Reading substitutions in an antibody Fv modelled against a DNA-packaging protein

The starting design was an antibody Fv that sat against a patch of helices and loops on a DNA-packaging protein from Eubacteriales. All structures and binding effects described here were computed, and none was measured. Residues are numbered sequentially along each chain, not by an antibody scheme.

Target: MIEQIKLSMRISHDKLDNDIDANINACLCDLSRVGVATAGKENDPLIVKSAEFYCKWQYNYDGSADRYERAYVALRDSLSLCGDYNAK

Starting design: VH: EVQLVESGGGLVQPGGSLRLSCAASGFTLSSYDMHWVRQAPGQGLEWVAYISADGSTTSYADSVKGRFTISADTSKNTAYLQMNSLRAEDTAVYYCARLYSYGLTDSDFNEEAYWGQGTLVTVSS VL: DIQMTQSPSSLSASVGDRVTITCRASQSINNFLAWYQQKPGKAPKLLIYSASSLQSGVPSRFSGSRSGTDFTLTISSLQPEDFATYYCQQAGIFQHSATFGQGTKVEIK

The predicted pose of the binder on its target:
Amino acid sequence: MIEQIKLSMRISHDKLDNDIDANINACLCDLSRVGVATAGKENDPLIVKSAEFYCKWQYNYDGSADRYERAYVALRDSLSLCGDYNAK
Amino acid sequence: EVQLVESGGGLVQPGGSLRLSCAASGFTLSSYDMHWVRQAPGQGLEWVAYISADGSTTSYADSVKGRFTISADTSKNTAYLQMNSLRAEDTAVYYCARLYSYGLTDSDFNEEAYWGQGTLVTVSS
Amino acid sequence: DIQMTQSPSSLSASVGDRVTITCRASQSINNFLAWYQQKPGKAPKLLIYSASSLQSGVPSRFSGSRSGTDFTLTISSLQPEDFATYYCQQAGIFQHSATFGQGTKVEIK
Repeated sequence: MIEQIKLSMRISHDKLDNDIDANINACLCDLSRVGVATAGKENDPLIVKSAEFYCKWQYNYDGSADRYERAYVALRDSLSLCGDYNAK
Repeated sequence: EVQLVESGGGLVQPGGSLRLSCAASGFTLSSYDMHWVRQAPGQGLEWVAYISADGSTTSYADSVKGRFTISADTSKNTAYLQMNSLRAEDTAVYYCARLYSYGLTDSDFNEEAYWGQGTLVTVSS
Repeated sequence: DIQMTQSPSSLSASVGDRVTITCRASQSINNFLAWYQQKPGKAPKLLIYSASSLQSGVPSRFSGSRSGTDFTLTISSLQPEDFATYYCQQAGIFQHSATFGQGTKVEIK
């Protein structure tokens, strides 16, 4: 997951890896908070995309933090209503 | 020991031009992003310009865009601020600085900050 | 462009007081925020980087914190040498800029 996110943000070093891991974990916690099942889904394309939007929001990728926040919230809330991603 | 020394400030008429220099020592200029920051008398800090370590990217505050040009000469370990079409509101102490920053590559990282002593630019008739 | 809204513009305090200064970023900057102290006639001095990391040689009475886009500098017990102007600076990884808050002047009461 982290390598995909670093590639999408064009980060070519490892000095932010601990910070990026913390943001990924915050994303997964926020997904779980709204009922999205994340356990065993670290490679699921939509869970990875959610973490990507979350990180692009937090790091303000391309100056577009507000867009990525909206994209993250929309994807998160959509997943919470999808049976394949609902923790029950 | 890291040092930044600005020079080239002085009195200039409105519409005039001035070139500031920032001589770096104790580090290689091409390893760090560099900034110019100004402070008008009795006022706060205003970021003015940025140049990336490799010189490929520059950025300017809206208040100076089109009038000021930041550059670097790595062979002299010196950064420059060319100021054209000067206005009274450009009157300030100008600092060059290696500021706290994080970036996309190793060269964009700086968890320390170093400032020069500043050079005064006065724009007055 | 990221705007940094710093408050208050000034405050008066006595030695020993707890002082709190805030900055709000107009967009997310993660924890990439620095706090500087400036005394008259001097260049600014870095106190805190990455929102909460204390620079080497800075007294432990200085601390920083983050809540979303809100950042706080705290001086737990103000000392005579702390009367100065304080600035926040954003250092967003994608910004190619270094926007400052307008500053907070801490004056003796």

From CDR-H3, heavy Gly103 and Leu104 made backbone hydrogen bonds to target His13 and Ser12, while heavy Tyr102 and Phe109 lay against target Leu16 and Lys15. From CDR-L1, light Gln27, Ser28 and Asn30 hydrogen-bonded along the target's Trp57 to Asn60 stretch, with Asn30 also reaching target Asp19 and Asn23. Light Phe32, Ile93 and Phe94 gathered around target Tyr59, and light framework Arg66 bonded to target Gln58. This design was the first incumbent, the running best from which a variant was made and against which it was judged.

Scoring light F94K suggested much poorer binding to the target. Phe94, in CDR-L3, had nestled against target Met9, Tyr59 and Tyr61, and with lysine the complex could not be placed reliably. A flexible, charged side chain was probably a poor replacement for a ring among these greasy and aromatic neighbours.

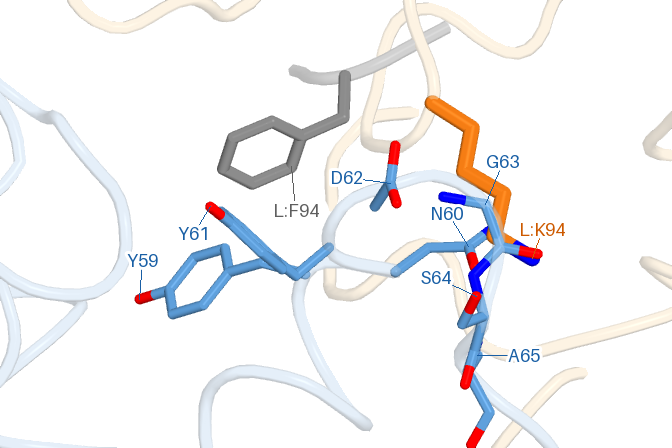
Light F94K is laid onto the earlier pose near target Tyr59, Tyr61 and Asp62, with the old side chain gray, the new one orange and target residues blue. Dashes in these pictures mark polar contacts in a single prediction; the description keeps to bonds found in a majority of the models.

With heavy T105W/light F94I, the binder was predicted to hold the target far less firmly. Heavy Thr105 had only grazed target Ser12 and His13, and the variant had no dependable binding geometry. Tryptophan may have crowded that edge, or isoleucine may have missed the flat contact of the light Phe94 ring, but the effects could not be separated.

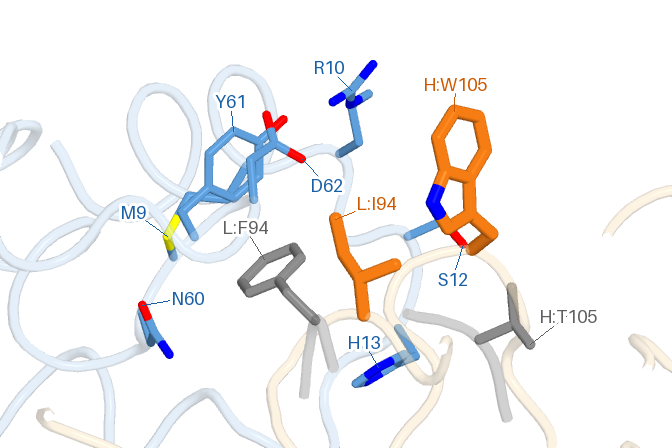
Heavy T105W/light F94I is shown with target Met9, Ser12, His13 and Tyr61.

Once light S28K/F32M was modelled, the binder was expected to bind much more loosely. Ser28 had hydrogen-bonded to the backbone of target Trp57 and Gln58, and Phe32 had covered target Leu16 and Tyr59. No convincing arrangement emerged without that small hydroxyl side chain and that ring, and either loss could have been responsible.

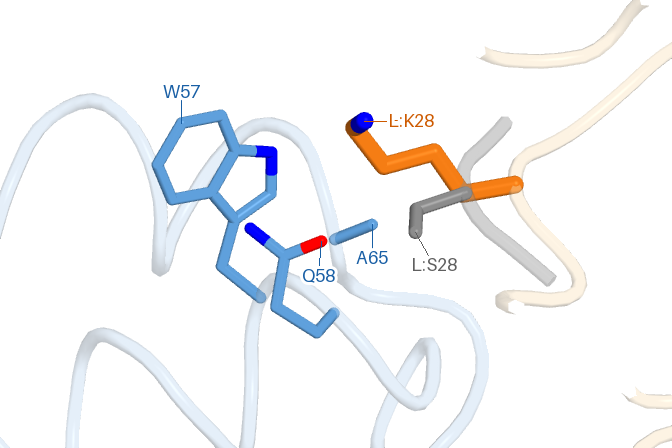
Light S28K is shown with target Trp57, Gln58 and Ala65.

Introducing light F94Y gave a predicted improvement in binding. Tyrosine kept the ring against target Tyr59 and Tyr61, and traded packing on target Met9 for a hydrogen bond to its backbone. The added hydroxyl plausibly anchored a ring that already suited the site. This variant became the incumbent.

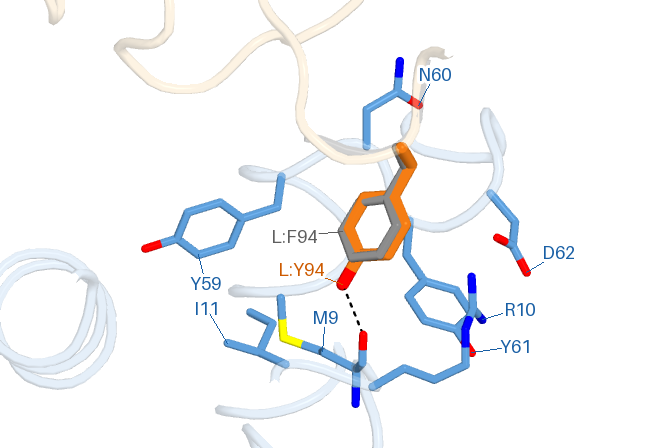
Light F94Y is shown with target Met9, Tyr59 and Tyr61.

For light H96K, binding was expected to stay roughly level with the incumbent. Neither histidine nor lysine at this CDR-L3 position made lasting contact with the target, so the new charge presumably had nothing to act on. The substitution was not kept.

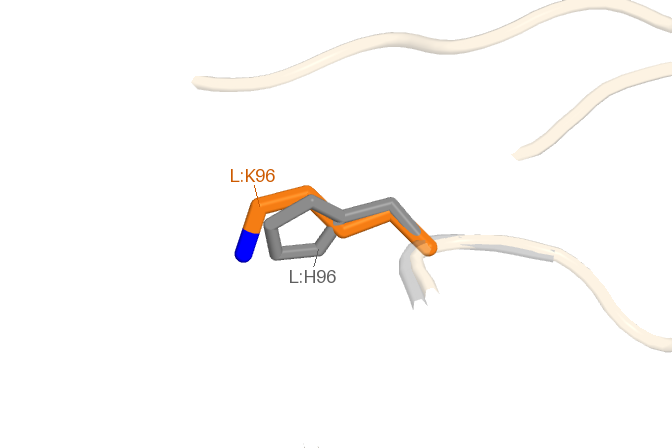
Light H96K is shown with no target residue near enough to be drawn.

Introducing light N30L sharply lowered predicted binding. Asn30 had hydrogen-bonded to target Asp19 and Asn23, paired backbone to backbone with target Gln58, and rested on target Tyr59. The leucine variant found no credible placement. Leucine is similar in size but its side chain cannot hydrogen-bond, which likely left the polar target residues unsatisfied.

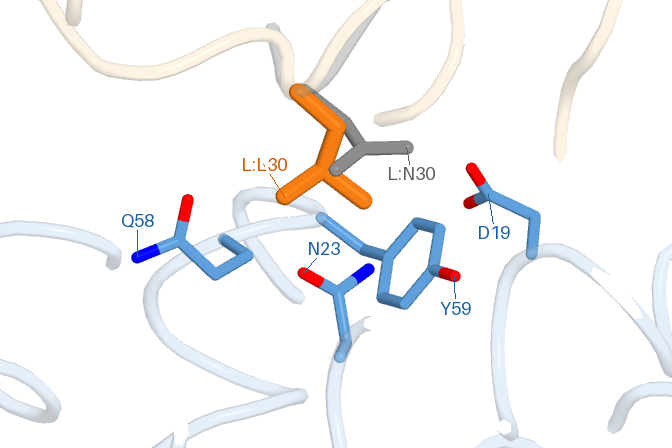
Light N30L is laid onto the earlier pose beside target Asp19, Asn23, Gln58 and Tyr59.

Scoring heavy D106N/light N31K suggested far weaker binding. Heavy position 106 skimmed target His13 and Lys15 both before and after. Light Lys31 turned the hydrogen bond from Asn31 to target Asp19 into a salt bridge, and light Ile93 and Tyr94 picked up some packing. However, light Asn30 lost its bonds to target Asp19 and Asn23, and its backbone pairing with target Gln58 gave way to a different hydrogen bond. Lysine may have competed with its neighbour for Asp19, though neither substitution was tested alone.

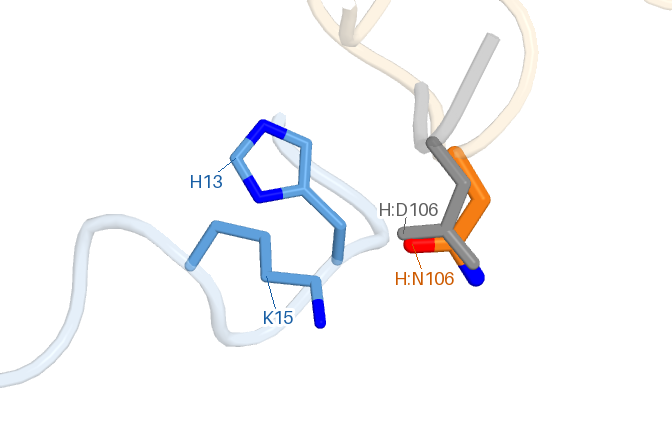
Heavy D106N is shown with target His13 and Lys15.

With heavy F109D, the modelled binder held the target much less firmly. Phe109 had leaned on target Lys15, and the aspartate variant could not be positioned with confidence. An acid beside a lysine looks attractive, but the ring probably mattered more, either by covering the lysine's hydrocarbon stem or by supporting CDR-H3.

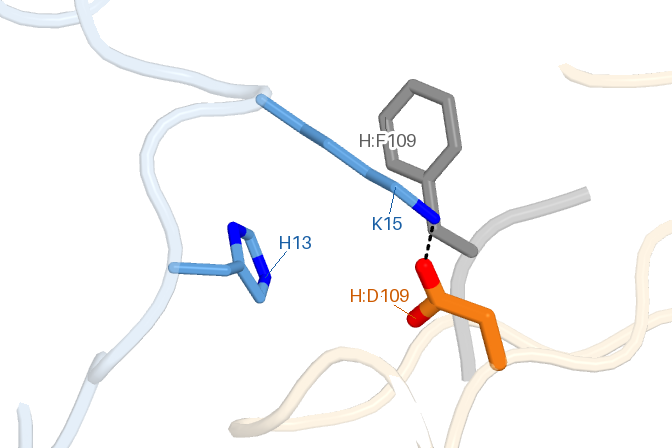
Heavy F109D is shown with target His13 and Lys15.

Once heavy D106Q was in place, the binder was predicted to bind about as before. Aspartate had brushed target His13 and Lys15, whereas the longer glutamine settled against His13. Neither the negative charge nor the new contact seemed to count for much at this peripheral position, and the incumbent stayed.

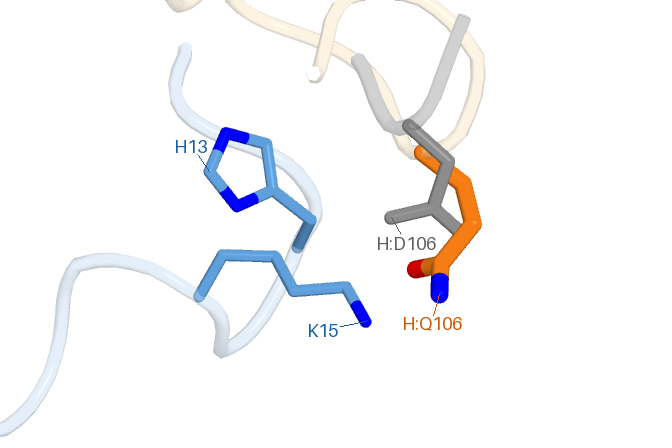
Heavy D106Q is shown with target His13 and Lys15.

Introducing light F32Y brought a steep decline in computed binding. The ring still lay against target Leu16 and Tyr59, and the variant even gained a hydrogen bond to target Asp19, so the contacts did not explain the result. The same chemical change had helped at light position 94, a reminder that an extra hydrogen bond need not be a gain.

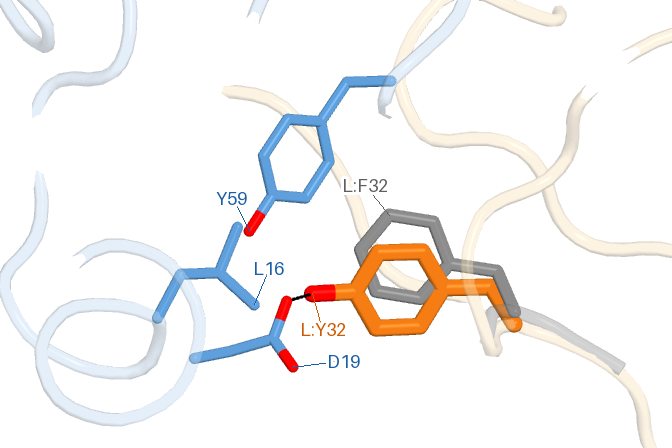
Light F32Y is shown with target Leu16, Asp19 and Tyr59.

For light S28Y, binding was expected to fall well below that of the incumbent. Ser28 had fitted against target Trp57 and Gln58, bonding to the Gln58 backbone and, through its own backbone, to target Asn60. Tyrosine left the binding mode unresolved. It also carries a hydroxyl, but at the far end of a ring that was probably too bulky for so close an approach.

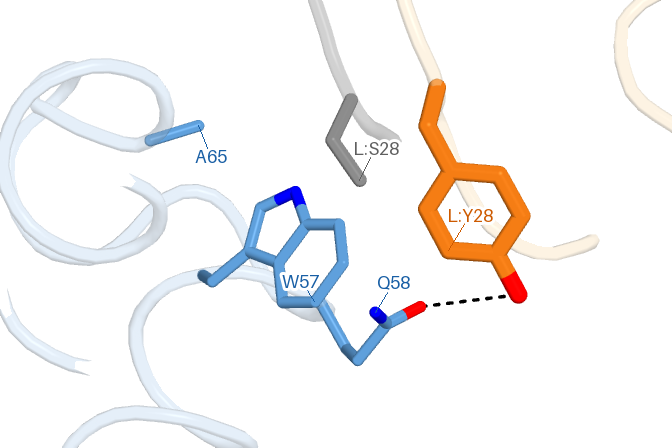
Light S28Y is shown with target Trp57, Gln58 and Ala65.

Introducing light N30Q greatly lowered predicted binding. No trustworthy complex replaced the one in which Asn30 had linked target Asp19, Asn23, Gln58 and Tyr59. Glutamine offers the same amide one carbon farther out, which suggested that reach mattered here as well as polarity.

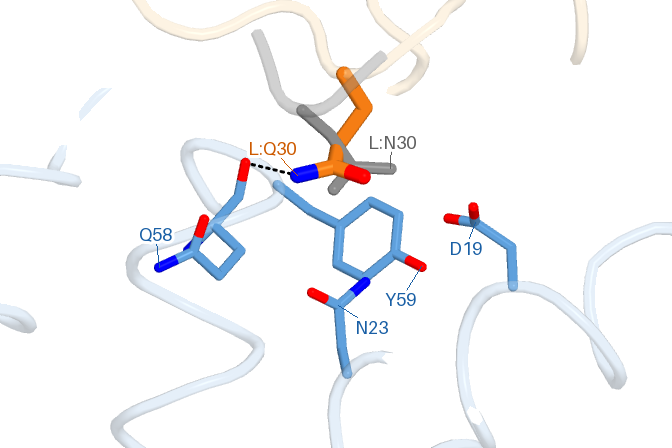
Light N30Q is shown with target Asp19, Asn23, Gln58 and Tyr59.

Scoring heavy T105G/light A91K suggested better binding. Heavy Gly105, like threonine, scarcely met target Ser12 and His13, and light position 91 in CDR-L3 had no persistent target contact as alanine or lysine. The gains appeared nearby, where heavy Leu104 now pressed against target Ile11 and light Ile93 against target Leu16 and Tyr59. The loops may have settled more closely onto the target, but neither substitution could be credited alone. Both were carried into the new incumbent, alongside light F94Y.

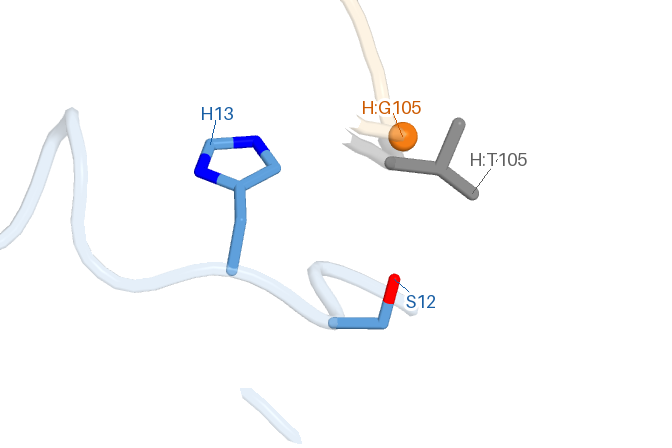
Heavy T105G is shown with target Ser12 and His13.

With heavy F109Y/light S28H, the binder was expected to hold the target far less firmly. Heavy Tyr109 still rested on target Lys15. Light His28 hydrogen-bonded to target Gln58 and lay against it, but lacked serine's contacts with target Trp57 and Asn60. Light Gln27 also lost its bond to target Asn60, light Asn30 its bond to target Asp19, and heavy Leu104 its contact with target Ile11. The larger histidine may have displaced CDR-L1, although a contribution from the heavy substitution could not be excluded.

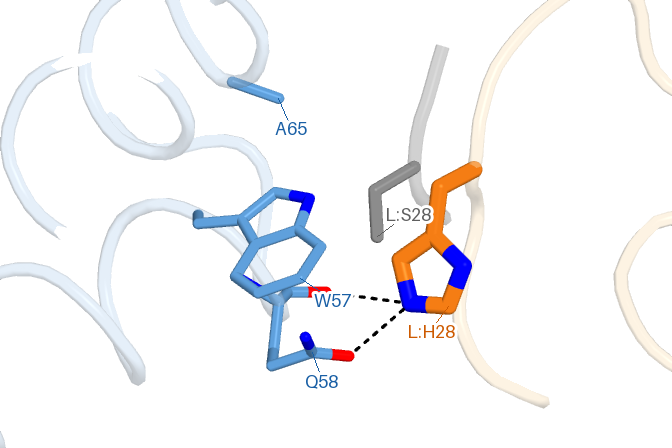
Light S28H is shown with target Trp57, Gln58 and Ala65.

Once light N30Q/Y94F was modelled, the binder was predicted to bind much more loosely. It had no reliable placement, leaving nothing to compare with the Asn30 network or with Tyr94, which had bonded to the target Met9 backbone and contacted target Met9, Arg10 and Tyr59 through Asp62. The decline agreed with the earlier single variants, which favored asparagine over glutamine at 30 and tyrosine over phenylalanine at 94.

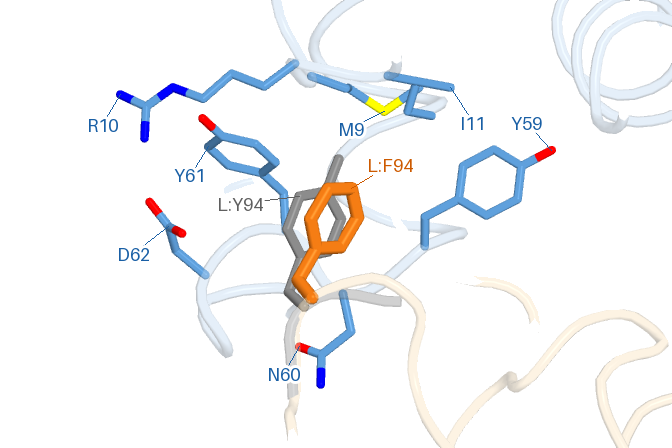
Light Y94F is shown with target Met9, Arg10, Tyr59 and Tyr61.

Introducing light N30S produced a large decline in predicted binding. Serine preserved the backbone pairing with target Gln58 and the contact with target Tyr59, but not the bonds to target Asp19 and Asn23. Light Ser28 also lost its backbone bond to target Asn60, and light Ile93 its contact with target Ile11. Serine was apparently too short to do what the asparagine amide did.

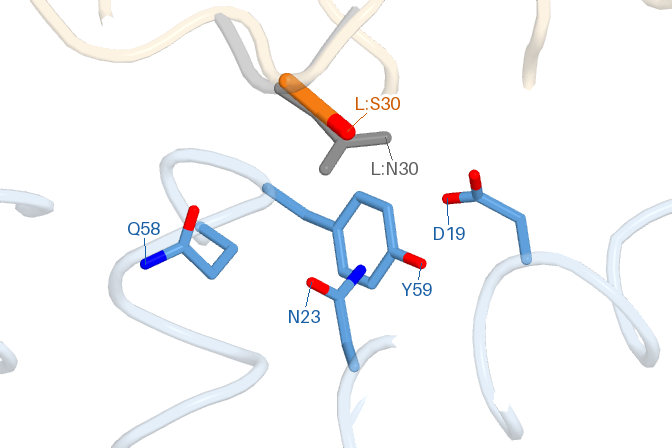
Light N30S is shown with target Asp19, Asn23, Gln58 and Tyr59.

The best design overall carried heavy T105G and light A91K/F94Y. It was predicted to bind far better than the starting design, with moderate confidence in the modelled interface.

Final design: VH: EVQLVESGGGLVQPGGSLRLSCAASGFTLSSYDMHWVRQAPGQGLEWVAYISADGSTTSYADSVKGRFTISADTSKNTAYLQMNSLRAEDTAVYYCARLYSYGLGDSDFNEEAYWGQGTLVTVSS VL: DIQMTQSPSSLSASVGDRVTITCRASQSINNFLAWYQQKPGKAPKLLIYSASSLQSGVPSRFSGSRSGTDFTLTISSLQPEDFATYYCQQKGIYQHSATFGQGTKVEIK

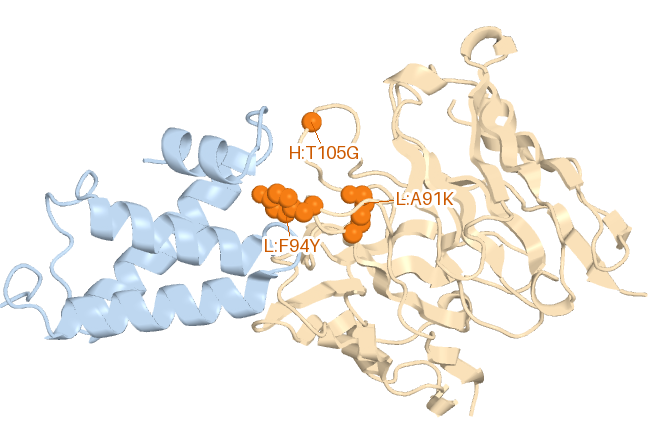
The whole final complex is shown with the target pale blue, the binder pale orange, and heavy T105G and light A91K/F94Y as orange spheres.

For this target, the predictions favored a closely fitted polar CDR-L1 beside an aromatic and hydrophobic cluster around target Tyr59. In the light chain, they preferred asparagine at 30 to reach target Asp19 and Asn23, a small serine at 28 against target Trp57 and Gln58, phenylalanine at 32 over target Leu16 and Tyr59, and tyrosine at 94 to pair ring packing with a bond to the target Met9 backbone. In the heavy chain, they supported keeping Phe109 against target Lys15, and favored Gly105 as a pair with light Lys91. Heavy Tyr102, Gly103 and Leu104 and light Gln27, Arg66 and Ile93 also carried the interface but were never varied.

The predictions argued against bulk at light 28, a longer, shorter or nonpolar replacement at light 30, and exchanging the rings at light 94 or heavy 109 for charged side chains. Light H96K and heavy D106Q made little difference. New polar contacts to target Asp19 from light 31 or 32 appeared only in variants predicted to bind much worse, so the safer course was to preserve the bonds that light Asn30 already made.